Designing a minibinder against a ribonuclease H-like protein

The target is a ribonuclease H-like domain-containing protein from a Saprospiraceae bacterium, possibly just one domain of it.

Target sequence: MTLYLDAEWTLDQNIFLLGYAFADGRTGALYGPKLTKKNFIALVEGVQYIIIYGPDIAYLEKHFDISLKETFICIHALRLFRQVLPGLNSYKLAYIEQLYAVGRQKRKYKTSVFTIWRDWADKDKRRHVIQYNTEDVVNLRKLFRIICSRYQITDEQILSCRLI

The starting binder, 86 residues long: GKYDNFTQEEVAQKVAELIEKGLKADKDPEVRKLKIEEIKVEDGKATYRFSNGKEVTIEFLSDVTAQDLIDAKELNVVPLDEKDLQ

Predicted starting complex, target first:
Amino acid sequence: MTLYLDAEWTLDQNIFLLGYAFADGRTGALYGPKLTKKNFIALVEGVQYIIIYGPDIAYLEKHFDISLKETFICIHALRLFRQVLPGLNSYKLAYIEQLYAVGRQKRKYKTSVFTIWRDWADKDKRRHVIQYNTEDVVNLRKLFRIICSRYQITDEQILSCRLI
Amino acid sequence: GKYDNFTQEEVAQKVAELIEKGLKADKDPEVRKLKIEEIKVEDGKATYRFSNGKEVTIEFLSDVTAQDLIDAKELNVVPLDEKDLQ
Repeated sequence: MTLYLDAEWTLDQNIFLLGYAFADGRTGALYGPKLTKKNFIALVEGVQYIIIYGPDIAYLEKHFDISLKETFICIHALRLFRQVLPGLNSYKLAYIEQLYAVGRQKRKYKTSVFTIWRDWADKDKRRHVIQYNTEDVVNLRKLFRIICSRYQITDEQILSCRLI
Repeated sequence: GKYDNFTQEEVAQKVAELIEKGLKADKDPEVRKLKIEEIKVEDGKATYRFSNGKEVTIEFLSDVTAQDLIDAKELNVVPLDEKDLQ
């Protein structure tokens, strides 16, 4: 089973929201009282591959005091996209979405993480941050599949971006 | 990567430049006024003191490369420029 993750964190690297998308189409988020080690361990049960677009694995390992890189095949999709799509003007996920016609509704947060932090602190706007985070992880799953299929990316190329 | 030979002080300075670039692009004028007044790199951490008196500490984790950290800040705090859409 392949699992896609997208965390949101504070400037000082504290995770407050973890969006997830499974290869089988299941999606959701852990936040607030549900963002626990117990729930994370349950989430990753039966997973082989974890795909992320940044330092999410290191921050999760610190946040939960666990080892992920030894148990799971953790793939740094940003490094992979830099290899297979060299010379882009941007590697922001929102930019690559436009290149492959992947839709996005929550464009507000692609402009600044400070907007994300401000809205997360506001109980009436928090749901919009969750929707954005869900779009990010769902679109990471879509783009990873599209790019790997379109360019016939081999397992060896994927594994060259494994975190050790 | 490009940043493999950067010291922690050099990485902290690059991160500060990216943070201020993101602050200057914010729609809130009170956020745009914020400056980083001091950077203290000590014990594998960079502490940033802002002009409003707040401090933020970023830890240099051994399994996050300088390139990965700088990429994350570029992607997260710097808004997408309209020129990058062309």

The target's site combines nonpolar and aromatic side chains, including W9, L11, P55, Y59, Y95 and F114, with basic ones such as K62, R79, R82, K92 and R118. All structures and binding outcomes here come from computation, not from experiment.

Each candidate carries substitutions in the binder and is compared with the incumbent, the best design so far, which at first is the starting binder.

What does D68E/L80K do? Binder D68, in helix 3, forms a salt bridge with target R79, while the binder's loop residue L80 rests against target K92 and Y95.

Result: Predicted affinity decreases sharply, and no reliable binding pose emerges. Glutamate keeps the charge but lengthens the reach, and lysine puts a charge beside target K92. Either could be responsible.

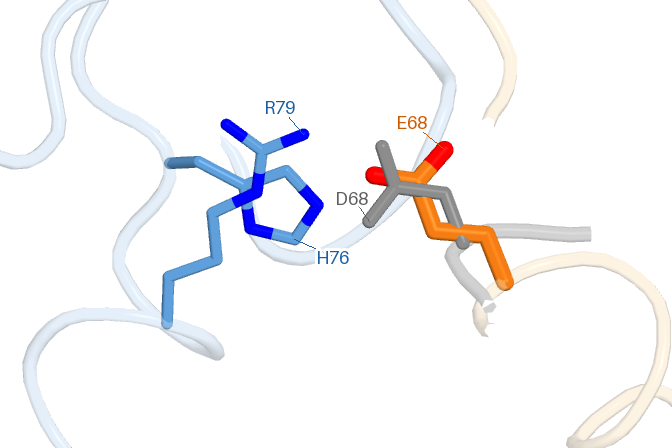
D68E near target H76 and R79, overlaid on the earlier pose, with the old side chain gray, the new one orange and target residues blue. Dashes in these pictures mark polar contacts in a single prediction; only those that persist from model to model count as bonds in the text.

How does I58T/K73R fare? Binder I58, in strand 3, grazes target L11 and Q13. Binder K73, in helix 3, hydrogen-bonds to the backbone of target L11.

Result: The candidate ranks about level, so the incumbent stays. T58 packs against target Q13 and R73 keeps the hydrogen bond, suggesting that the pair largely preserves what was there.

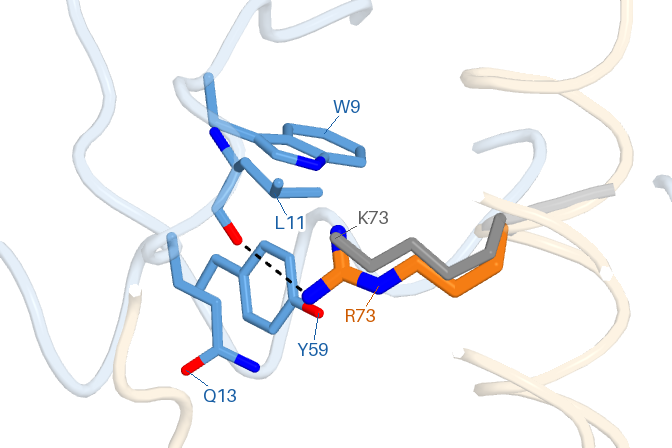
K73R with target W9, L11, Q13 and Y59.

What about L23M, in binder helix 1, where leucine lies against target F114?

Result: Predicted binding is essentially unchanged, and the substitution is not kept. Methionine, also nonpolar, still covers the ring. Binder V31 gains contact with F114 too, perhaps offsetting contacts that helix 3 loses with target L78 and V113.

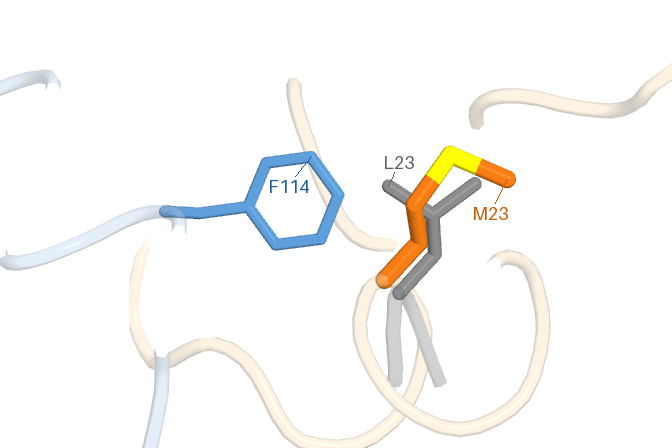
L23M beside target F114.

What follows from L80F/D84P? Both lie in the binder's C-terminal loop, where L80 packs against target K92 and Y95, and D84 brushes target N89 and Y95.

Result: The candidate scores far below the incumbent. The pose shifts, F80 settles against target A94, R107 and K110, and P84 only skims target Q98. Binder K73 and L75 lose their hydrogen bonds to the target. A bulkier ring or a stiffer backbone may redirect the loop, but the effects cannot be separated.

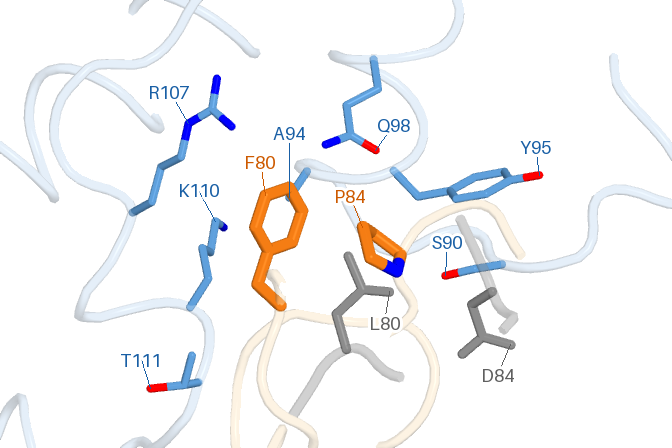
L80F and D84P among target residues including A94, Y95, Q98, R107 and K110.

How does G22V play out in binder helix 1, where glycine makes only slight contact with target F114?

Result: Predicted binding is much weaker, with no dependable pose. Glycine has no side chain, and the helix may need that empty space to approach the ring.

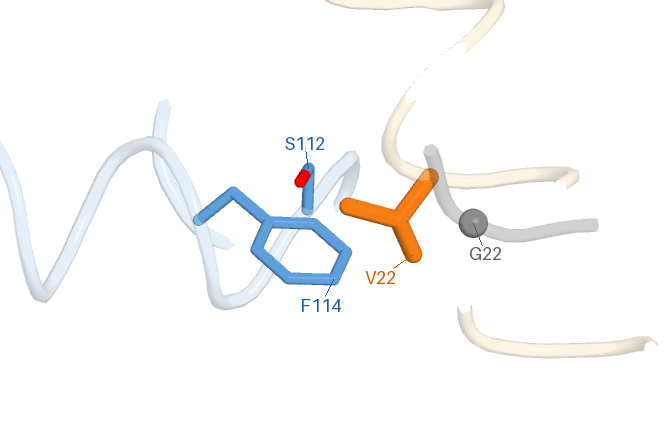
G22V near target S112 and F114, overlaid on the earlier pose.

And G22K/D26W? Binder G22 sits at the edge of target F114, and D26, in the following loop, forms a salt bridge with target R118.

Result: This pair ranks far worse and cannot be placed confidently on the target. Lysine may crowd the space that valine seemed to, and tryptophan cannot supply the negative charge for R118. Their shares of the loss are unknown.

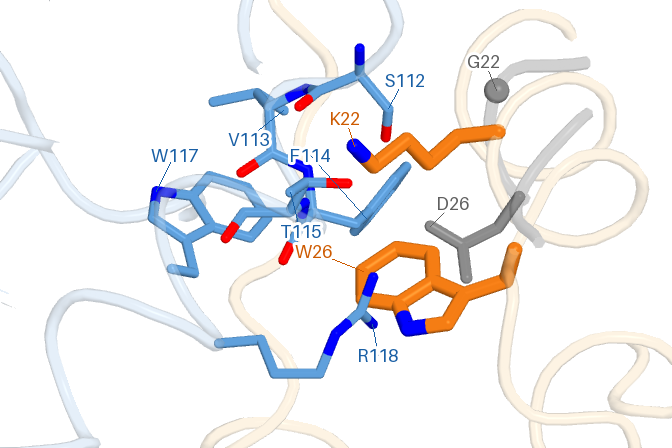
G22K and D26W near target F114, T115, W117 and R118, overlaid on the earlier pose.

What happens with P79L, at a binder loop position that packs against target T111?

Result: The substitution is predicted to impair binding greatly. The pose moves, L79 finds no lasting contact, and binder K73 and L75 lose their hydrogen bonds to the target. Proline restricts the backbone, so it probably helps set the chain's path beyond helix 3.

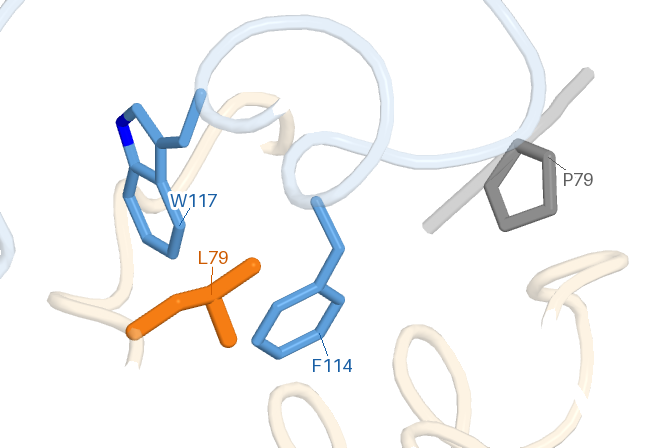
P79L with target F114 and W117, the old binder overlaid on the new pose.

Where does I58K lead? The isoleucine, in binder strand 3, lightly touches target L11 and Q13.

Result: Predicted affinity decreases steeply. K58 packs against both residues, but binder K73 loses its hydrogen bond to target L11, L75 leaves target L78, and P79 leaves target T111. Threonine was tolerated here alongside K73R, so lysine's length or charge is a likelier problem than polarity alone.

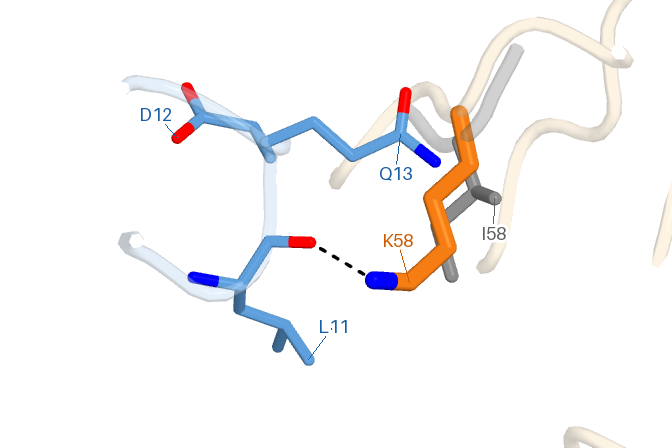
I58K with target L11, D12 and Q13.

What is the effect of L69K, in binder helix 3, where leucine just reaches target Q13 and Y59?

Result: It scores well below the incumbent, and the model settles on no trustworthy pose. Such faint contacts do not explain the drop. The leucine may help seat helix 3 against the rest of the binder.

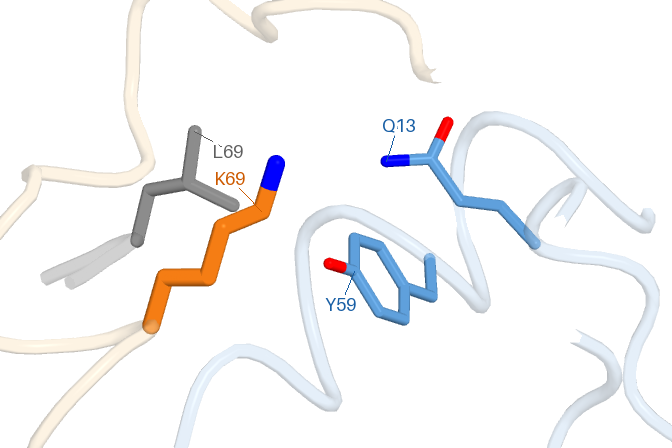
L69K near target Q13 and Y59.

How does D68A compare, given that this helix 3 aspartate of the binder pairs with target R79?

Result: Predicted binding is far weaker, and the pose becomes uncertain. Alanine cannot form the salt bridge, which points to that pairing as an anchor. The earlier glutamate came with L80K, so whether a longer acid could serve remains open.

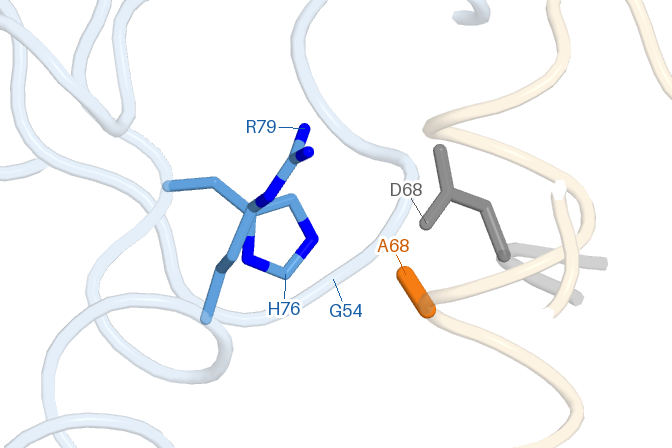
D68A with target G54, H76 and R79.

What does D28L bring? This aspartate, in the binder loop after helix 1, makes only glancing contact with target R118.

Result: The candidate ranks much worse, without a credible pose. An acid can attract arginine without close packing, and aspartate often stabilizes turns. Leucine may forfeit either benefit.

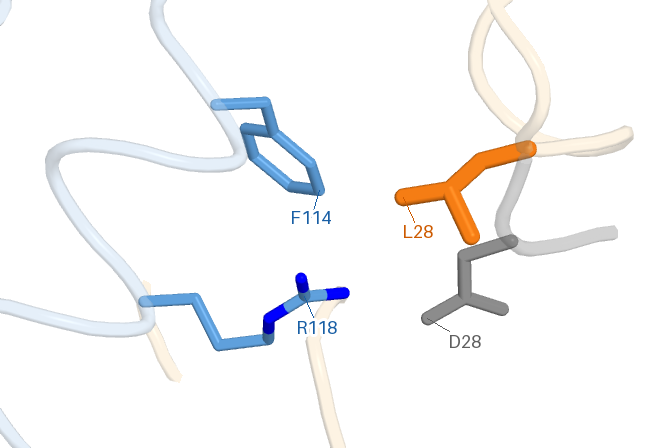
D28L near target F114 and R118.

What about D81S, at a binder loop position with no consistent target contact?

Result: Predicted affinity holds about steady, and the incumbent remains. Serine makes no regular contact either, so this charge appears dispensable.

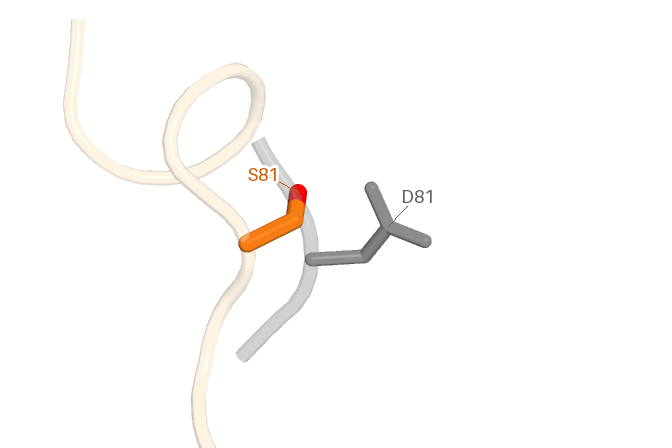
D81S, with no target residue close enough to draw.

How does V31T fare in binder helix 2, where valine brushes target R118?

Result: The substitution is predicted to improve binding, and this candidate becomes the incumbent. T31 packs against target F114 and hydrogen-bonds to R118, while binder D84 gains a backbone hydrogen bond with target Q98. Threonine has valine's shape with a hydroxyl in place of one methyl, which plausibly suits a spot between an aromatic ring and an arginine.

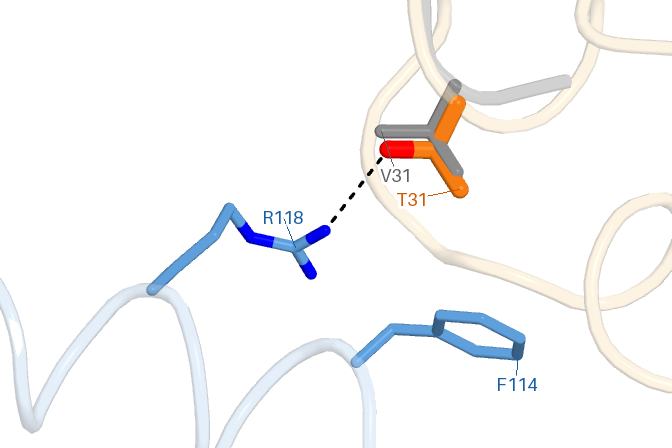
V31T with target F114 and R118.

With T31 in place, what does L23K do to the binder helix 1 position that covers target F114?

Result: Predicted affinity decreases heavily, and no convincing pose is found. Leucine and methionine both serve here, so the likely difficulty is placing a charge in a nonpolar contact.

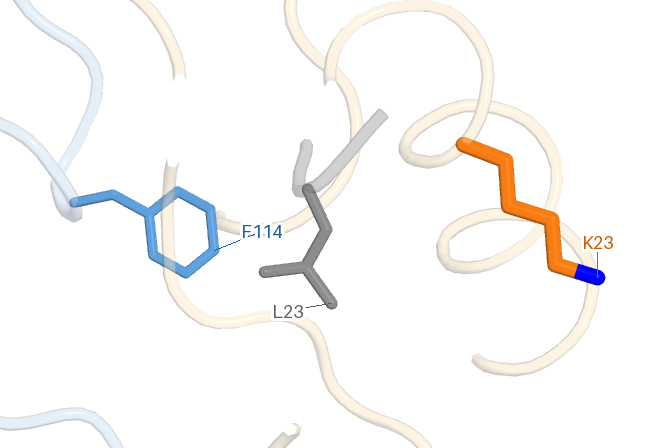
L23K beside target F114, overlaid on the earlier pose.

What comes of G22F, which puts a ring where the binder's glycine skims target F114?

Result: It scores far below the incumbent. F22 does pack against F114, but binder L75 loses its contact with target Y53 and its hydrogen bond to target K92, and binder N76 loses its backbone bond to target V113. Together with the valine and lysine candidates, this suggests that bulk here disturbs the fit of the neighboring interface.

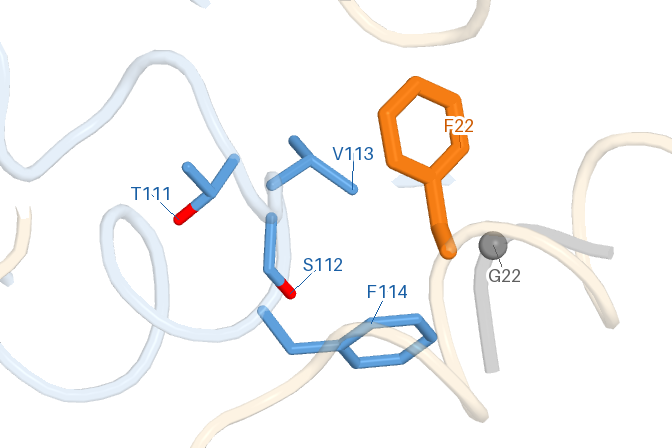
G22F with target T111, S112, V113 and F114.

How does V11I/L80F turn out? Binder V11, in helix 1, has no regular target contact, while binder L80 lies against target K92 and Y95.

Result: The candidate ranks worse. Neither new side chain holds a contact with the target. Binder D26 and D68 gain hydrogen bonds, but K73 and L75 lose theirs. Both candidates containing F80 give up the packing on K92 and Y95, which casts suspicion on the ring, although it is never tested alone.

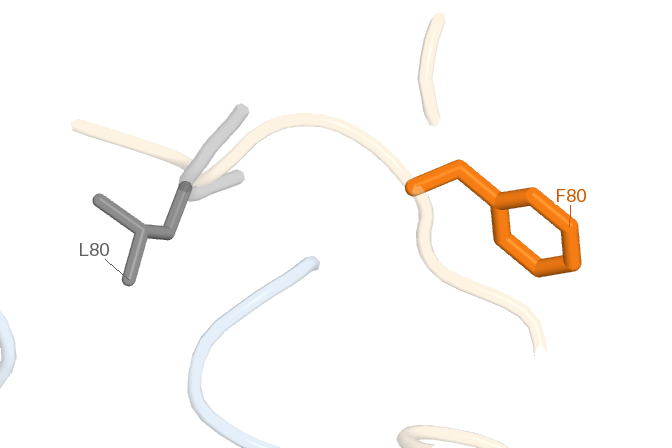
L80F, with the old binder overlaid on the new pose and no target residue close enough to draw.

What does I39V/K73I do? Binder I39, in strand 1, makes no consistent target contact, and binder K73, in helix 3, donates a hydrogen bond to the backbone of target L11.

Result: Predicted binding is much stronger, and the pair joins T31 in the new incumbent. I73 packs against target W9, as do binder A72 and N76, while V39 stays out of contact. The hydrogen bond goes, along with binder contacts from F50 to target L11, V64 to target P55 and V77 to target V113. Covering the tryptophan with a nonpolar side chain is the likely gain, though an indirect contribution from V39 cannot be excluded.

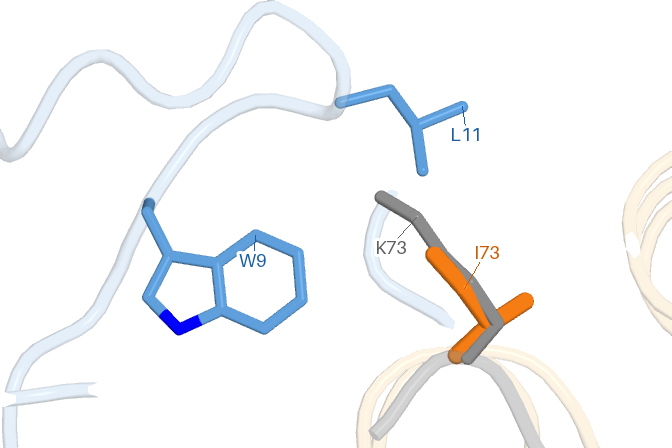
K73I with target W9 and L11.

What happens with D63G? This binder loop aspartate packs against target A58 and K69 and forms a salt bridge with the latter, but also sits near the like charge of target E61.

Result: The ranking hardly moves, so the incumbent stands. G63 only grazes target R79 and I164, and binder L61 gains packing against target K62. Losing an attraction and a repulsion together may roughly cancel.

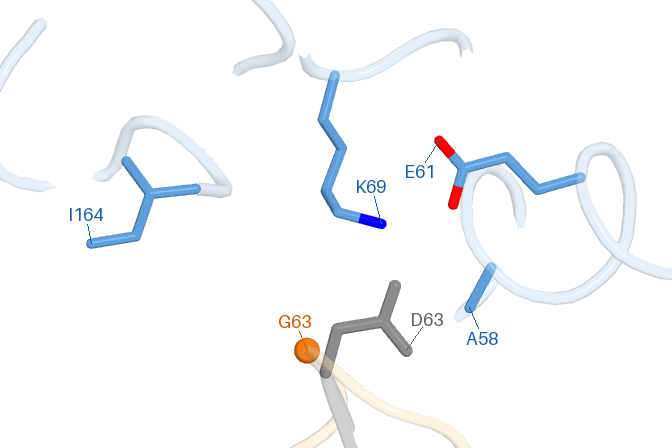
D63G with target A58, E61, K69 and I164.

The best design overall is V31T/I39V/K73I, which ranks far better than the start and has a confidently predicted interface.

Its sequence: GKYDNFTQEEVAQKVAELIEKGLKADKDPETRKLKIEEVKVEDGKATYRFSNGKEVTIEFLSDVTAQDLIDAIELNVVPLDEKDLQ

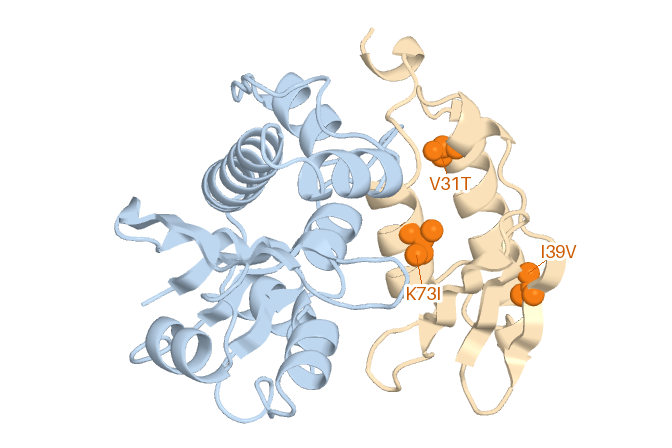
The final complex, with the target pale blue, the binder pale orange and the side chains that differ from the start as orange spheres.

The predictions favor a binder that covers the target's aromatic side chains and meets its arginines with acids or a hydroxyl. In helix 3, that means isoleucine at binder position 73, joining A72 and N76 on target W9, and aspartate at 68, paired with target R79. Around target F114, it means leucine or methionine at binder position 23, glycine at 22 and threonine at 31. That threonine also reaches target R118, together with binder D26 and D28.

The modelled interface further relies on backbone hydrogen bonds from binder L75 and V78 to target K92, and from binder N76 to target V113. Several lower-ranking candidates lose the L75 bond even while gaining other contacts. Binder L69 and P79 are best retained, as probably is L80, which packs against target K92 and Y95.

The predictions argue against bulk at binder position 22, lysine at 23, 58 or 69, and nonpolar replacements for D28 or D68. Binder positions 63 and 81 appear more forgiving, each giving up its charge with little change in predicted affinity.